Fitting a nanobody to an archaeal SWIM-type domain

How can a binder cover exposed greasy side chains while also satisfying the charges around them? That is the problem posed by this SWIM-type domain-containing protein from a Candidatus Aenigmatarchaeota archaeon, whose strands carry phenylalanine and isoleucine among acidic and basic neighbours. All structures and outcomes here are computed, not measured.

The target is: MVSKKVKEKGLEIFKEGKVKKEFETSRRIHFSVVGETETHFVIYDKQTKKFDCDCTYMTLHRKICSHALAAKYFLEKSKEKPL

The starting nanobody is: QVQLQESGGGLVQAGGSLRLSCAASGRTSSIYMMGWFRQAPGTEREFVAAIILIDDETYYADSVKGRFTISIDKAKNTVYLQMNSLKPEDTAVYYCAATSRDSSRRIRFYWGQGTQVTVSS

Folding the sequences together gives this model.
């Protein structure tokens, strides 16, 4: 379950234009996400549908962080854009 | 569980070339990607280049396309970054990175300590 604070931070990061898609492979999408103190790197796996981030929160807690959630919002909105 | 050691940094004049190396050790069998990132003073760390080990596909930041080439020697678990036509804007600490899957099929990130590249005009 994603906390209210994590959802709010993730949406804010996305709305502020802090997510960049760096490259995409056949299996994974790689993002840079500007955080409060430093830039983090997020990977989305198209097969497992899971996001991973280099931040301490995801490493220690194995829960989605605000950076990964921002990348998720970015990905969801980019699917709507082409038209 | 993965250690990364960069080498090959130094001082070079604009227009020159430099080759960086990054050797991986430890539990290297699950590495799926190796790459390079860089950070100049007062800036954020940015992506430079990546190579996918299973198929040797390469990816580059727009700012380095056509000038930098990433390659790998899989037998040595060593990735290289050939940097040609260097510009003062390429001045930064260059970090090697690797990603691997753990037993839960999640992706983990590993970073080297960095090597300084300085391009003088």
């Amino acid at each position: 379950m994603v906390s209210k604070k994590v959802k709010e931070k993730g949406l804010e990061i996305f709305k502020e234009g802090k997510v960049k898609k760096e490259f995409e492979t056949s299996r994974r999408i790689h993002f840079s996400v500007v955080g409060e103190t430093e830039t983090h790197f997020v990977i989305y796996d198209k097969q497992t549908k899971k996001f991973d981030c280099d931040c301490t929160y995801m490493t220690l807690h194995r829960k989605i962080c605000s950076h990964a959630l921002a990348a998720k919002y970015f990905l969801e909105k980019s699917k709507e854009k082409p038209l | 569980q993965v250690q990364l050691q960069e080498s090959g940094g130094g001082l070079v004049q604009a227009g020159g070339s430099l080759r960086l190396s990054c050797a991986a050790s430890g539990r290297t069998s699950s590495i799926y990607m190796m790459g390079w990132f860089r950070q100049a003073p007062g800036t954020e760390r940015e992506f430079v280049a990546a190579i996918i080990l299973i198929d040797d596909e390469t990816y580059y930041a727009d700012s380095v396309k056509g000038r930098f080439t990433i390659s790998i020697d899989k037998a040595k678990n060593t990735v290289y970054l050939q940097m040609n036509s260097l510009k003062p804007e390429d001045t930064a600490v260059y970090y090697c990175a690797a990603t691997s899957r753990d037993s839960s099929r999640r992706i983990r990130f590993y970073w080297g300590q960095g090597t300084q590249v300085t391009v003088s005009s």

Numbering runs sequentially along each chain, not by an antibody scheme. Swaps are always in the nanobody, and each mutant is built on and compared with the working design, the best so far.

Is the mutant with Tyr59 to Asn in CDR2, plus Ser104 to Ile and Ile107 to Val in CDR3, a weaker or stronger partner? Weaker, by prediction. Asn59 still meets the target's Phe23 but misses Thr25. Val107 keeps the backbone hydrogen bond to the target's Asp52 but no longer reaches Arg28 or Ile43, and Ile104 finds no lasting partner. The shorter side chains probably leave too much surface uncovered.

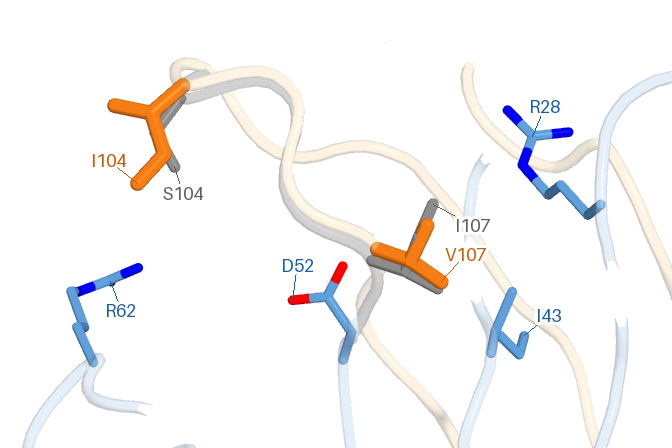
Ile107 to Val and Ser104 to Ile, old side chains gray and new ones orange, with target Arg28, Ile43, Asp52 and Arg62 in blue. These views use one predicted model apiece and draw its polar contacts as dashes; the description keeps to bonds found in a majority of the models.

Does Tyr32 to Lys in CDR1, with Arg106 to Tyr in CDR3, gain or lose affinity? It is predicted to lose affinity. Tyr32 lies against the target's Arg28 and hydrogen-bonds to His30, whereas lysine only grazes Arg28. Tyr106 rests on the target's Arg62, giving up arginine's salt bridge to Asp52 and hydrogen bond to the Phe51 backbone.

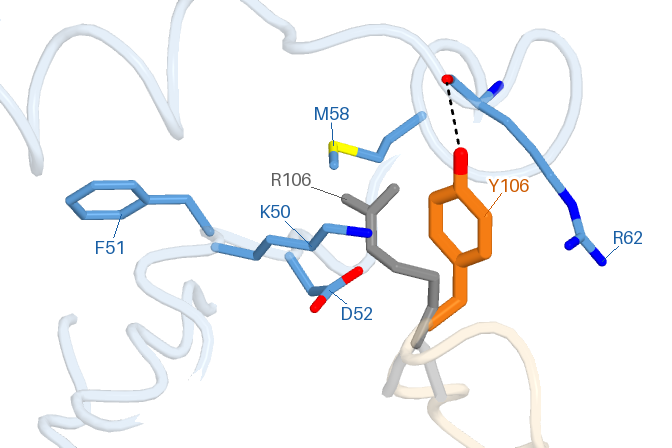
Arg106 to Tyr, with target Lys50, Phe51, Asp52 and Arg62.

Which way does binding move with Tyr32 to Asp, Tyr59 to Phe and, in CDR3, Thr99 to Ala? Predicted binding stays about flat, and the working design stands. Asp32 trades the ring's contacts for a salt bridge with the target's Arg28, which may compensate. Phe59 covers the target's Phe23 and Thr25 just as tyrosine does, suggesting the hydroxyl is dispensable. Ala99, like threonine, only brushes the target.

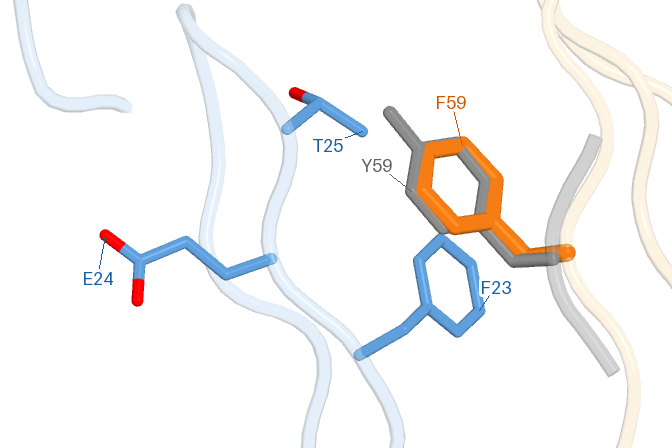
Tyr59 to Phe, with target Phe23, Glu24 and Thr25.

What happens to complex formation with Ala50 to Met and Tyr59 to Arg in CDR2, plus Phe109 to Lys in CDR3? It is predicted to be strongly disfavoured, with no reliable placement of the nanobody. In the working design, Ala50 and Tyr59 meet the target's Phe23, while Phe109 covers Phe41 and Ile43. Added bulk or charge could upset these greasy patches.

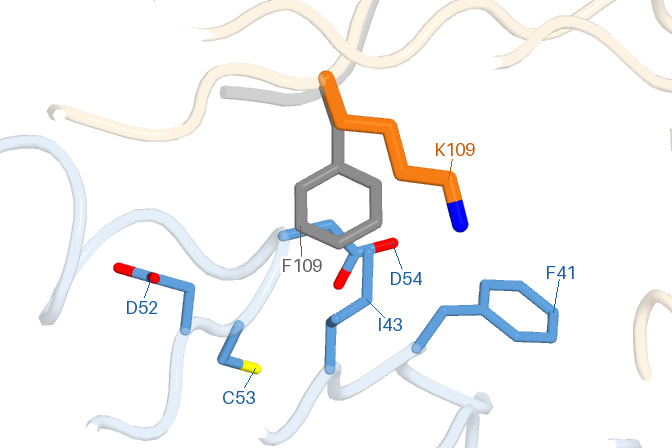
Phe109 to Lys, the mutant laid onto the earlier pose, with target Phe41, Ile43 and Asp54.

Does binding improve with Tyr32 to Leu and Met33 to Leu in CDR1, plus Arg106 to Lys and Phe109 to Ile? No, predicted binding declines. Leu33 settles against the target's Phe23 and Ile109 still covers Phe41 and Ile43, but Leu32 loses His30. Lys106 touches the target's Asp52 without a salt bridge, and the nanobody's Ile107 loses its backbone bond there. Positive charge alone apparently does not reproduce arginine's contacts.

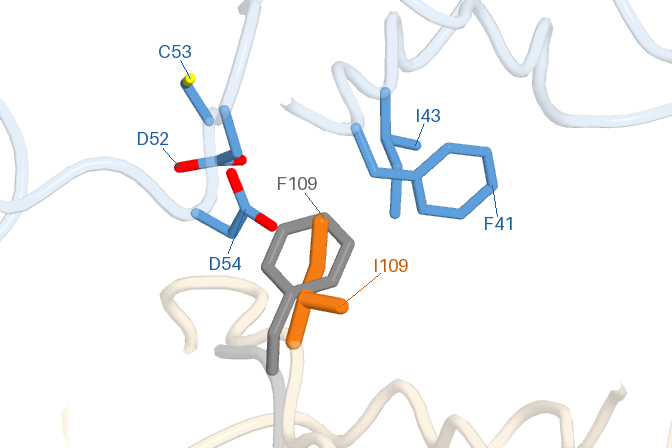
Phe109 to Ile, with target Phe41, Ile43, Cys53 and Asp54.

Do Ser104 to Lys, Arg106 to Ile and Phe109 to Met make a weaker or stronger partner? Weaker, the prediction says. Of the ring's target contacts, Met109 keeps only Phe41. Ile106 cannot pair with the target's Asp52, and Lys104 sits near the like charge of its Arg62. The nanobody shifts, and its framework residues Glu44 and Arg45 lose hold of the target's Thr39 and Phe41.

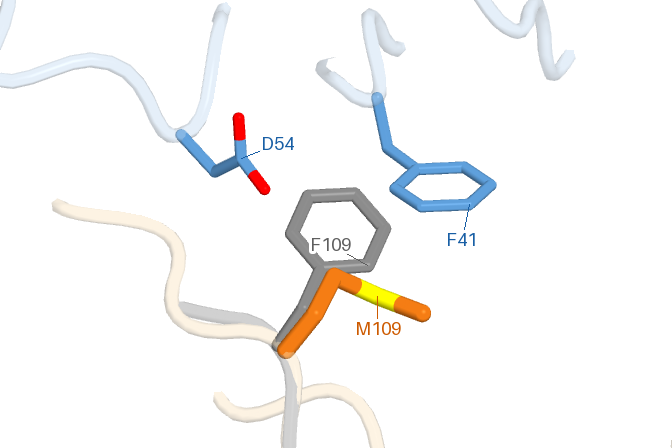
Phe109 to Met, the old binder laid onto the new pose, with target Phe41 and Asp54.

Is affinity gained or lost with Tyr59 to Arg and Phe109 to Pro? A large loss is predicted. Arg59 keeps the target's Phe23 and Thr25 and adds a hydrogen bond to the Glu24 backbone, but Pro109 misses Ile43 and Cys53. The nanobody shifts, losing the same framework contacts. New hydrogen bonds evidently need not mean a better overall fit.

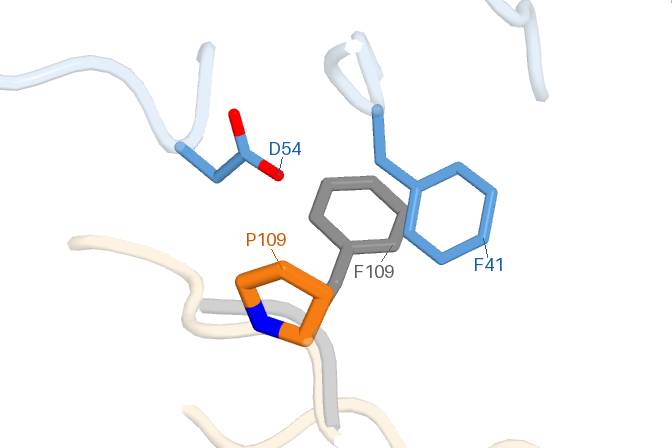
Phe109 to Pro, the old binder laid onto the new pose, with target Phe41 and Asp54.

In which direction do Thr99 to Leu, Arg106 to Tyr and Phe109 to Tyr take binding? Predicted binding hardly moves, so nothing is kept. In a shifted pose, Leu99 reaches the target's Ile43, and Tyr109 covers Phe41 and Ile43 while hydrogen-bonding to His30. These gains may offset the salt bridge lost at position 106.

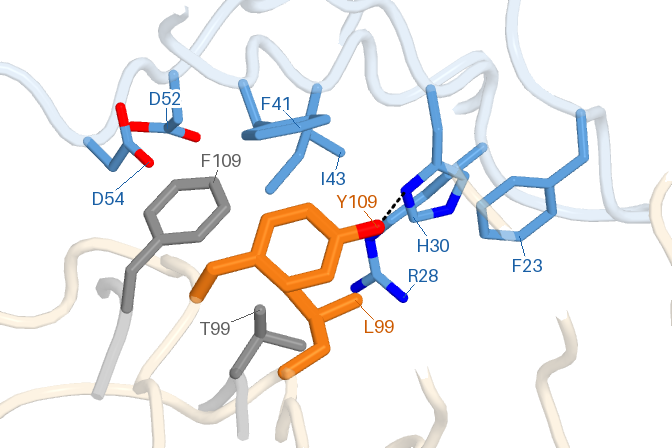
Phe109 to Tyr and Thr99 to Leu, with target His30, Phe41 and Ile43.

How do Arg106 to Lys and Phe109 to Leu affect complex formation? It is predicted to suffer greatly, and no dependable pose emerges. Both swaps look conservative, yet they remove the branched guanidinium group beside the target's Asp52 and the flat ring over its Phe41. Their separate costs are unknown.

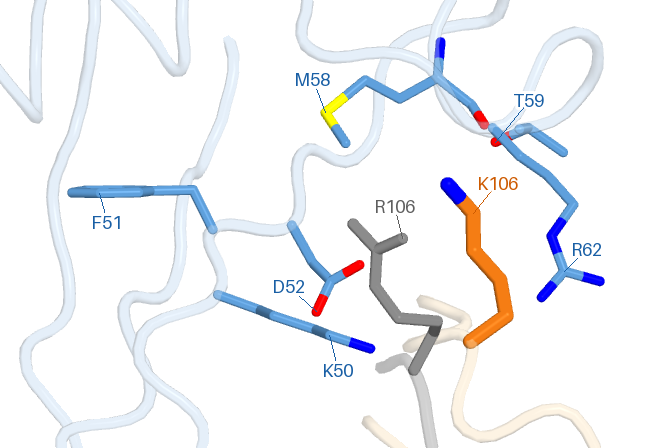
Arg106 to Lys, the mutant laid onto the earlier pose, with target Lys50, Phe51 and Asp52.

Is binding improved by the CDR3 swaps Ser104 to Tyr, Arg105 to His and Ile107 to Leu? Yes, predicted binding improves, and this mutant becomes the working design. Leu107 keeps isoleucine's contacts with the target's Arg28, Ile43 and Asp52. Tyr104 and His105, replacing residues without lasting contacts, skim the target's Lys50 and Arg62, and its Thr48, respectively. Shedding a positive charge near this basic edge may help, but the contacts do not clearly explain the gain.

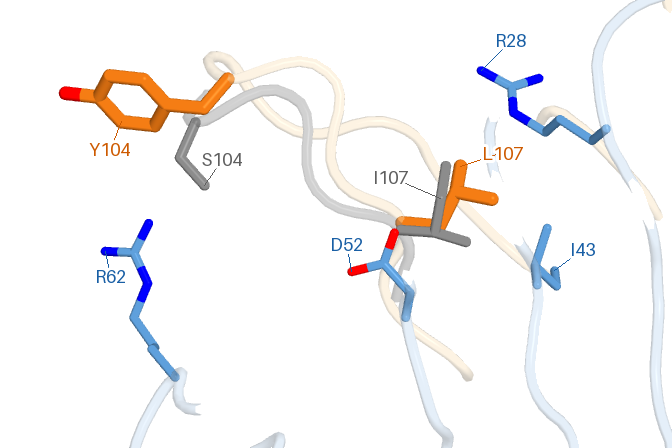
Ile107 to Leu and Ser104 to Tyr, with target Arg28, Ile43, Asp52 and Arg62.

Is the mutant with Tyr32 to Pro and Ala50 to Arg a weaker or stronger partner? Far weaker, by prediction, with no trustworthy pose. Proline cannot supply tyrosine's hydrogen bond to the target's His30, and arginine may crowd the spot where alanine meets the target's Phe23.

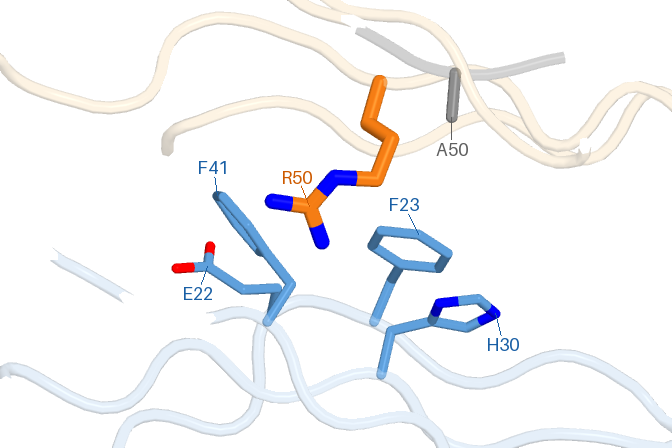
Ala50 to Arg, with target Glu22, Phe23, His30 and Phe41.

Does affinity rise or fall with Arg101 to Glu and Arg108 to Tyr, both in CDR3? It is predicted to rise, and both swaps join the working design. Arg101 has no steady partner, whereas Glu101 forms a salt bridge with the target's Arg28. Tyr108 makes no lasting contact but removes a positive charge near the target's Arg62. Both changes plausibly suit these basic surroundings.

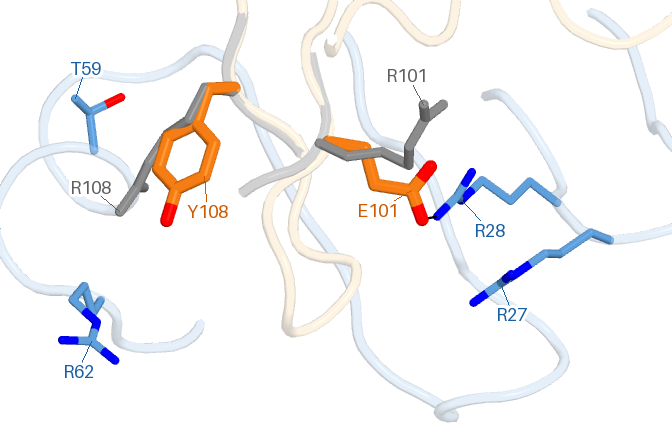
Arg101 to Glu and Arg108 to Tyr, with target Arg27, Arg28 and Arg62.

Which way does binding go with Tyr59 to Lys and Leu107 to Val? Downward, in the prediction. Lys59 bonds to the target's Glu24 backbone but loses Thr25. Val107 again falls short of the target's Arg28 and Ile43, suggesting that this position needs more reach.

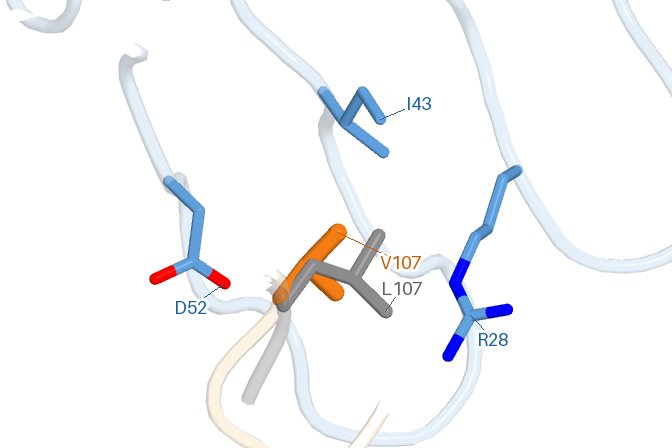
Leu107 to Val, with target Arg28, Ile43 and Asp52.

What do Tyr32 to Met, Tyr59 to Phe, Glu101 to Ser and Leu107 to Phe do to complex formation? It is predicted to become much less favourable. Met32 loses the target's His30, and Ser101 loses the salt bridge to Arg28. Phe59 and Phe107 retain the old contacts, with Phe107 also reaching the target's Asp45. The lost polar bonds are likely culprits, though the bulkier residue at 107 cannot be cleared.

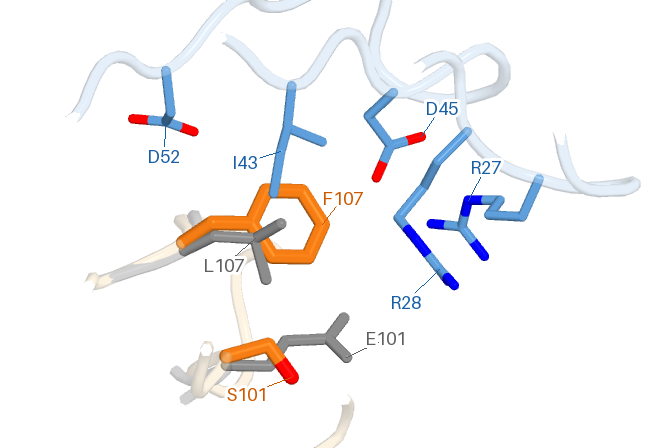
Leu107 to Phe and Glu101 to Ser, with target Arg28, Ile43, Asp45 and Asp52.

Does binding improve with the CDR3 swaps Ser103 to Arg, His105 to Gly and Arg106 to Glu? No, predicted binding is on a par, and the working design stays. Arg103 finds no partner, and Gly105 gives up the contacts histidine now makes with the target's Arg27, Arg28 and Thr48. Glu106 abandons the target's Asp52 but pairs with Arg62, while Glu101 gains Arg27. These new salt bridges may balance the losses.

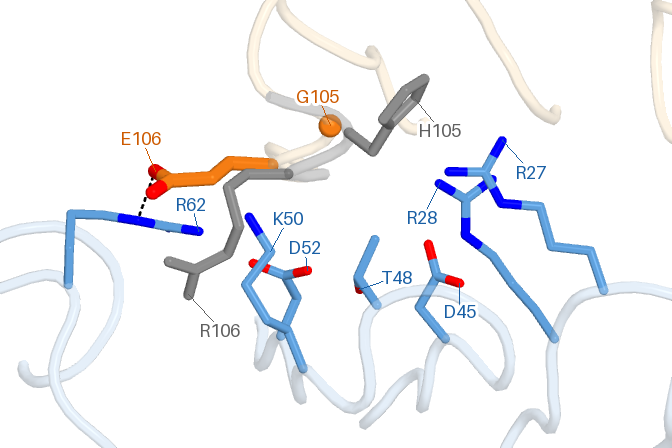
Arg106 to Glu and His105 to Gly, with target Arg27, Thr48, Asp52 and Arg62.

Do Ile31 to Leu in CDR1, Glu57 to Ala in CDR2, Thr99 to Val and Phe109 to Tyr give a weaker or stronger partner? Stronger, by prediction, and all are carried forward. Val99 rests on the target's Ile43, which threonine only brushes, and Tyr109 keeps a ring over Phe41 and Ile43. Positions 31 and 57 make no lasting contact before or after. Replacing threonine's hydroxyl with a methyl plausibly suits this greasy patch, though no swap is tested alone.

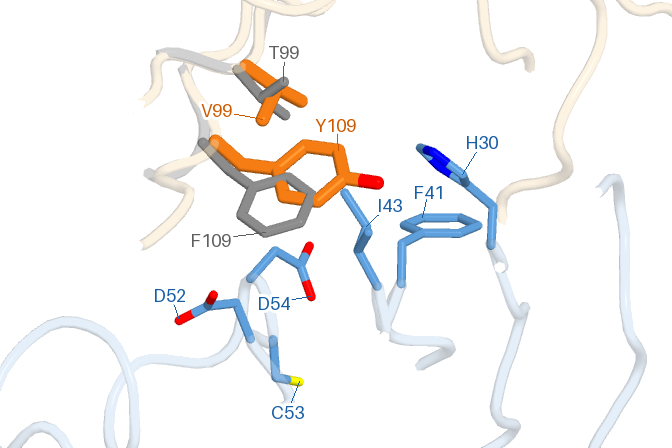
Phe109 to Tyr and Thr99 to Val, with target Phe41, Ile43 and Asp54.

Is affinity gained or lost with Glu101 to Asp and Arg106 to Leu? It is predicted to be lost. Asp101 still pairs with the target's Arg28, so suspicion falls on Leu106, which rests on Arg62 and forfeits the bonds to Asp52 and Phe51. The nanobody's Leu107 also loses its backbone bond to the target's Asp52.

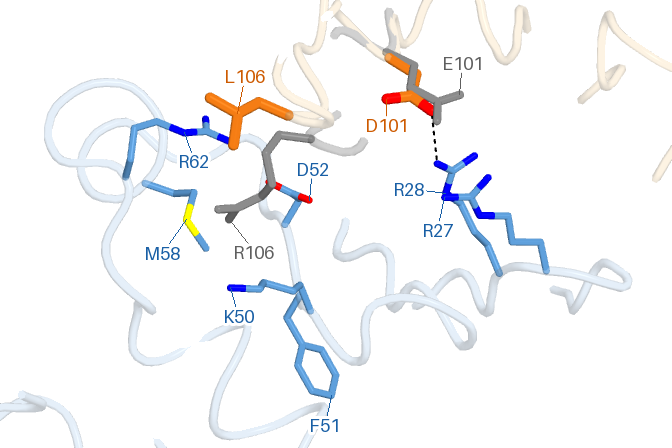
Arg106 to Leu and Glu101 to Asp, with target Arg28, Phe51, Asp52 and Arg62.

The best design overall is the mutant that introduces Val99. It is predicted to bind far better than the start, with a confidently modelled interface, and carries Leu31, Ala57, Val99, Glu101, Tyr104, His105, Leu107, Tyr108 and Tyr109.

Its sequence is: QVQLQESGGGLVQAGGSLRLSCAASGRTSSLYMMGWFRQAPGTEREFVAAIILIDDATYYADSVKGRFTISIDKAKNTVYLQMNSLKPEDTAVYYCAAVSEDSYHRLYYYWGQGTQVTVSS

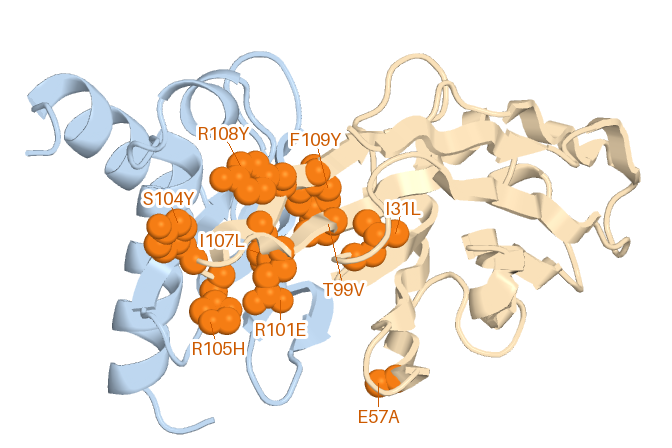
The final complex, target pale blue and nanobody pale orange, with side chains that differ from the start as orange spheres.

What does this target want from a binder? Since swaps come in groups, each preference is an inference. Over the target's Phe41 and Ile43, the predictions favor an aromatic ring at nanobody position 109, valine at 99 and leucine at 107, backed by framework Phe37, Arg45 and Trp111. Around the target's Phe23, they favor framework Phe47, a small residue at 50 and an aromatic one at 59.

Among polar contacts, they favor Tyr32 against the target's His30, glutamate at 101 facing its Arg28, and Arg106 reaching its Asp52 beside the backbone bond from 107. Aspartate at 32 and glutamate at 106 appear tolerable, each finding a salt bridge of its own. The predictions argue against bulk at 50, basic residues at 59, valine at 107, a nonaromatic residue at 109, and unpaired positive charge near the target's Arg28 and Arg62.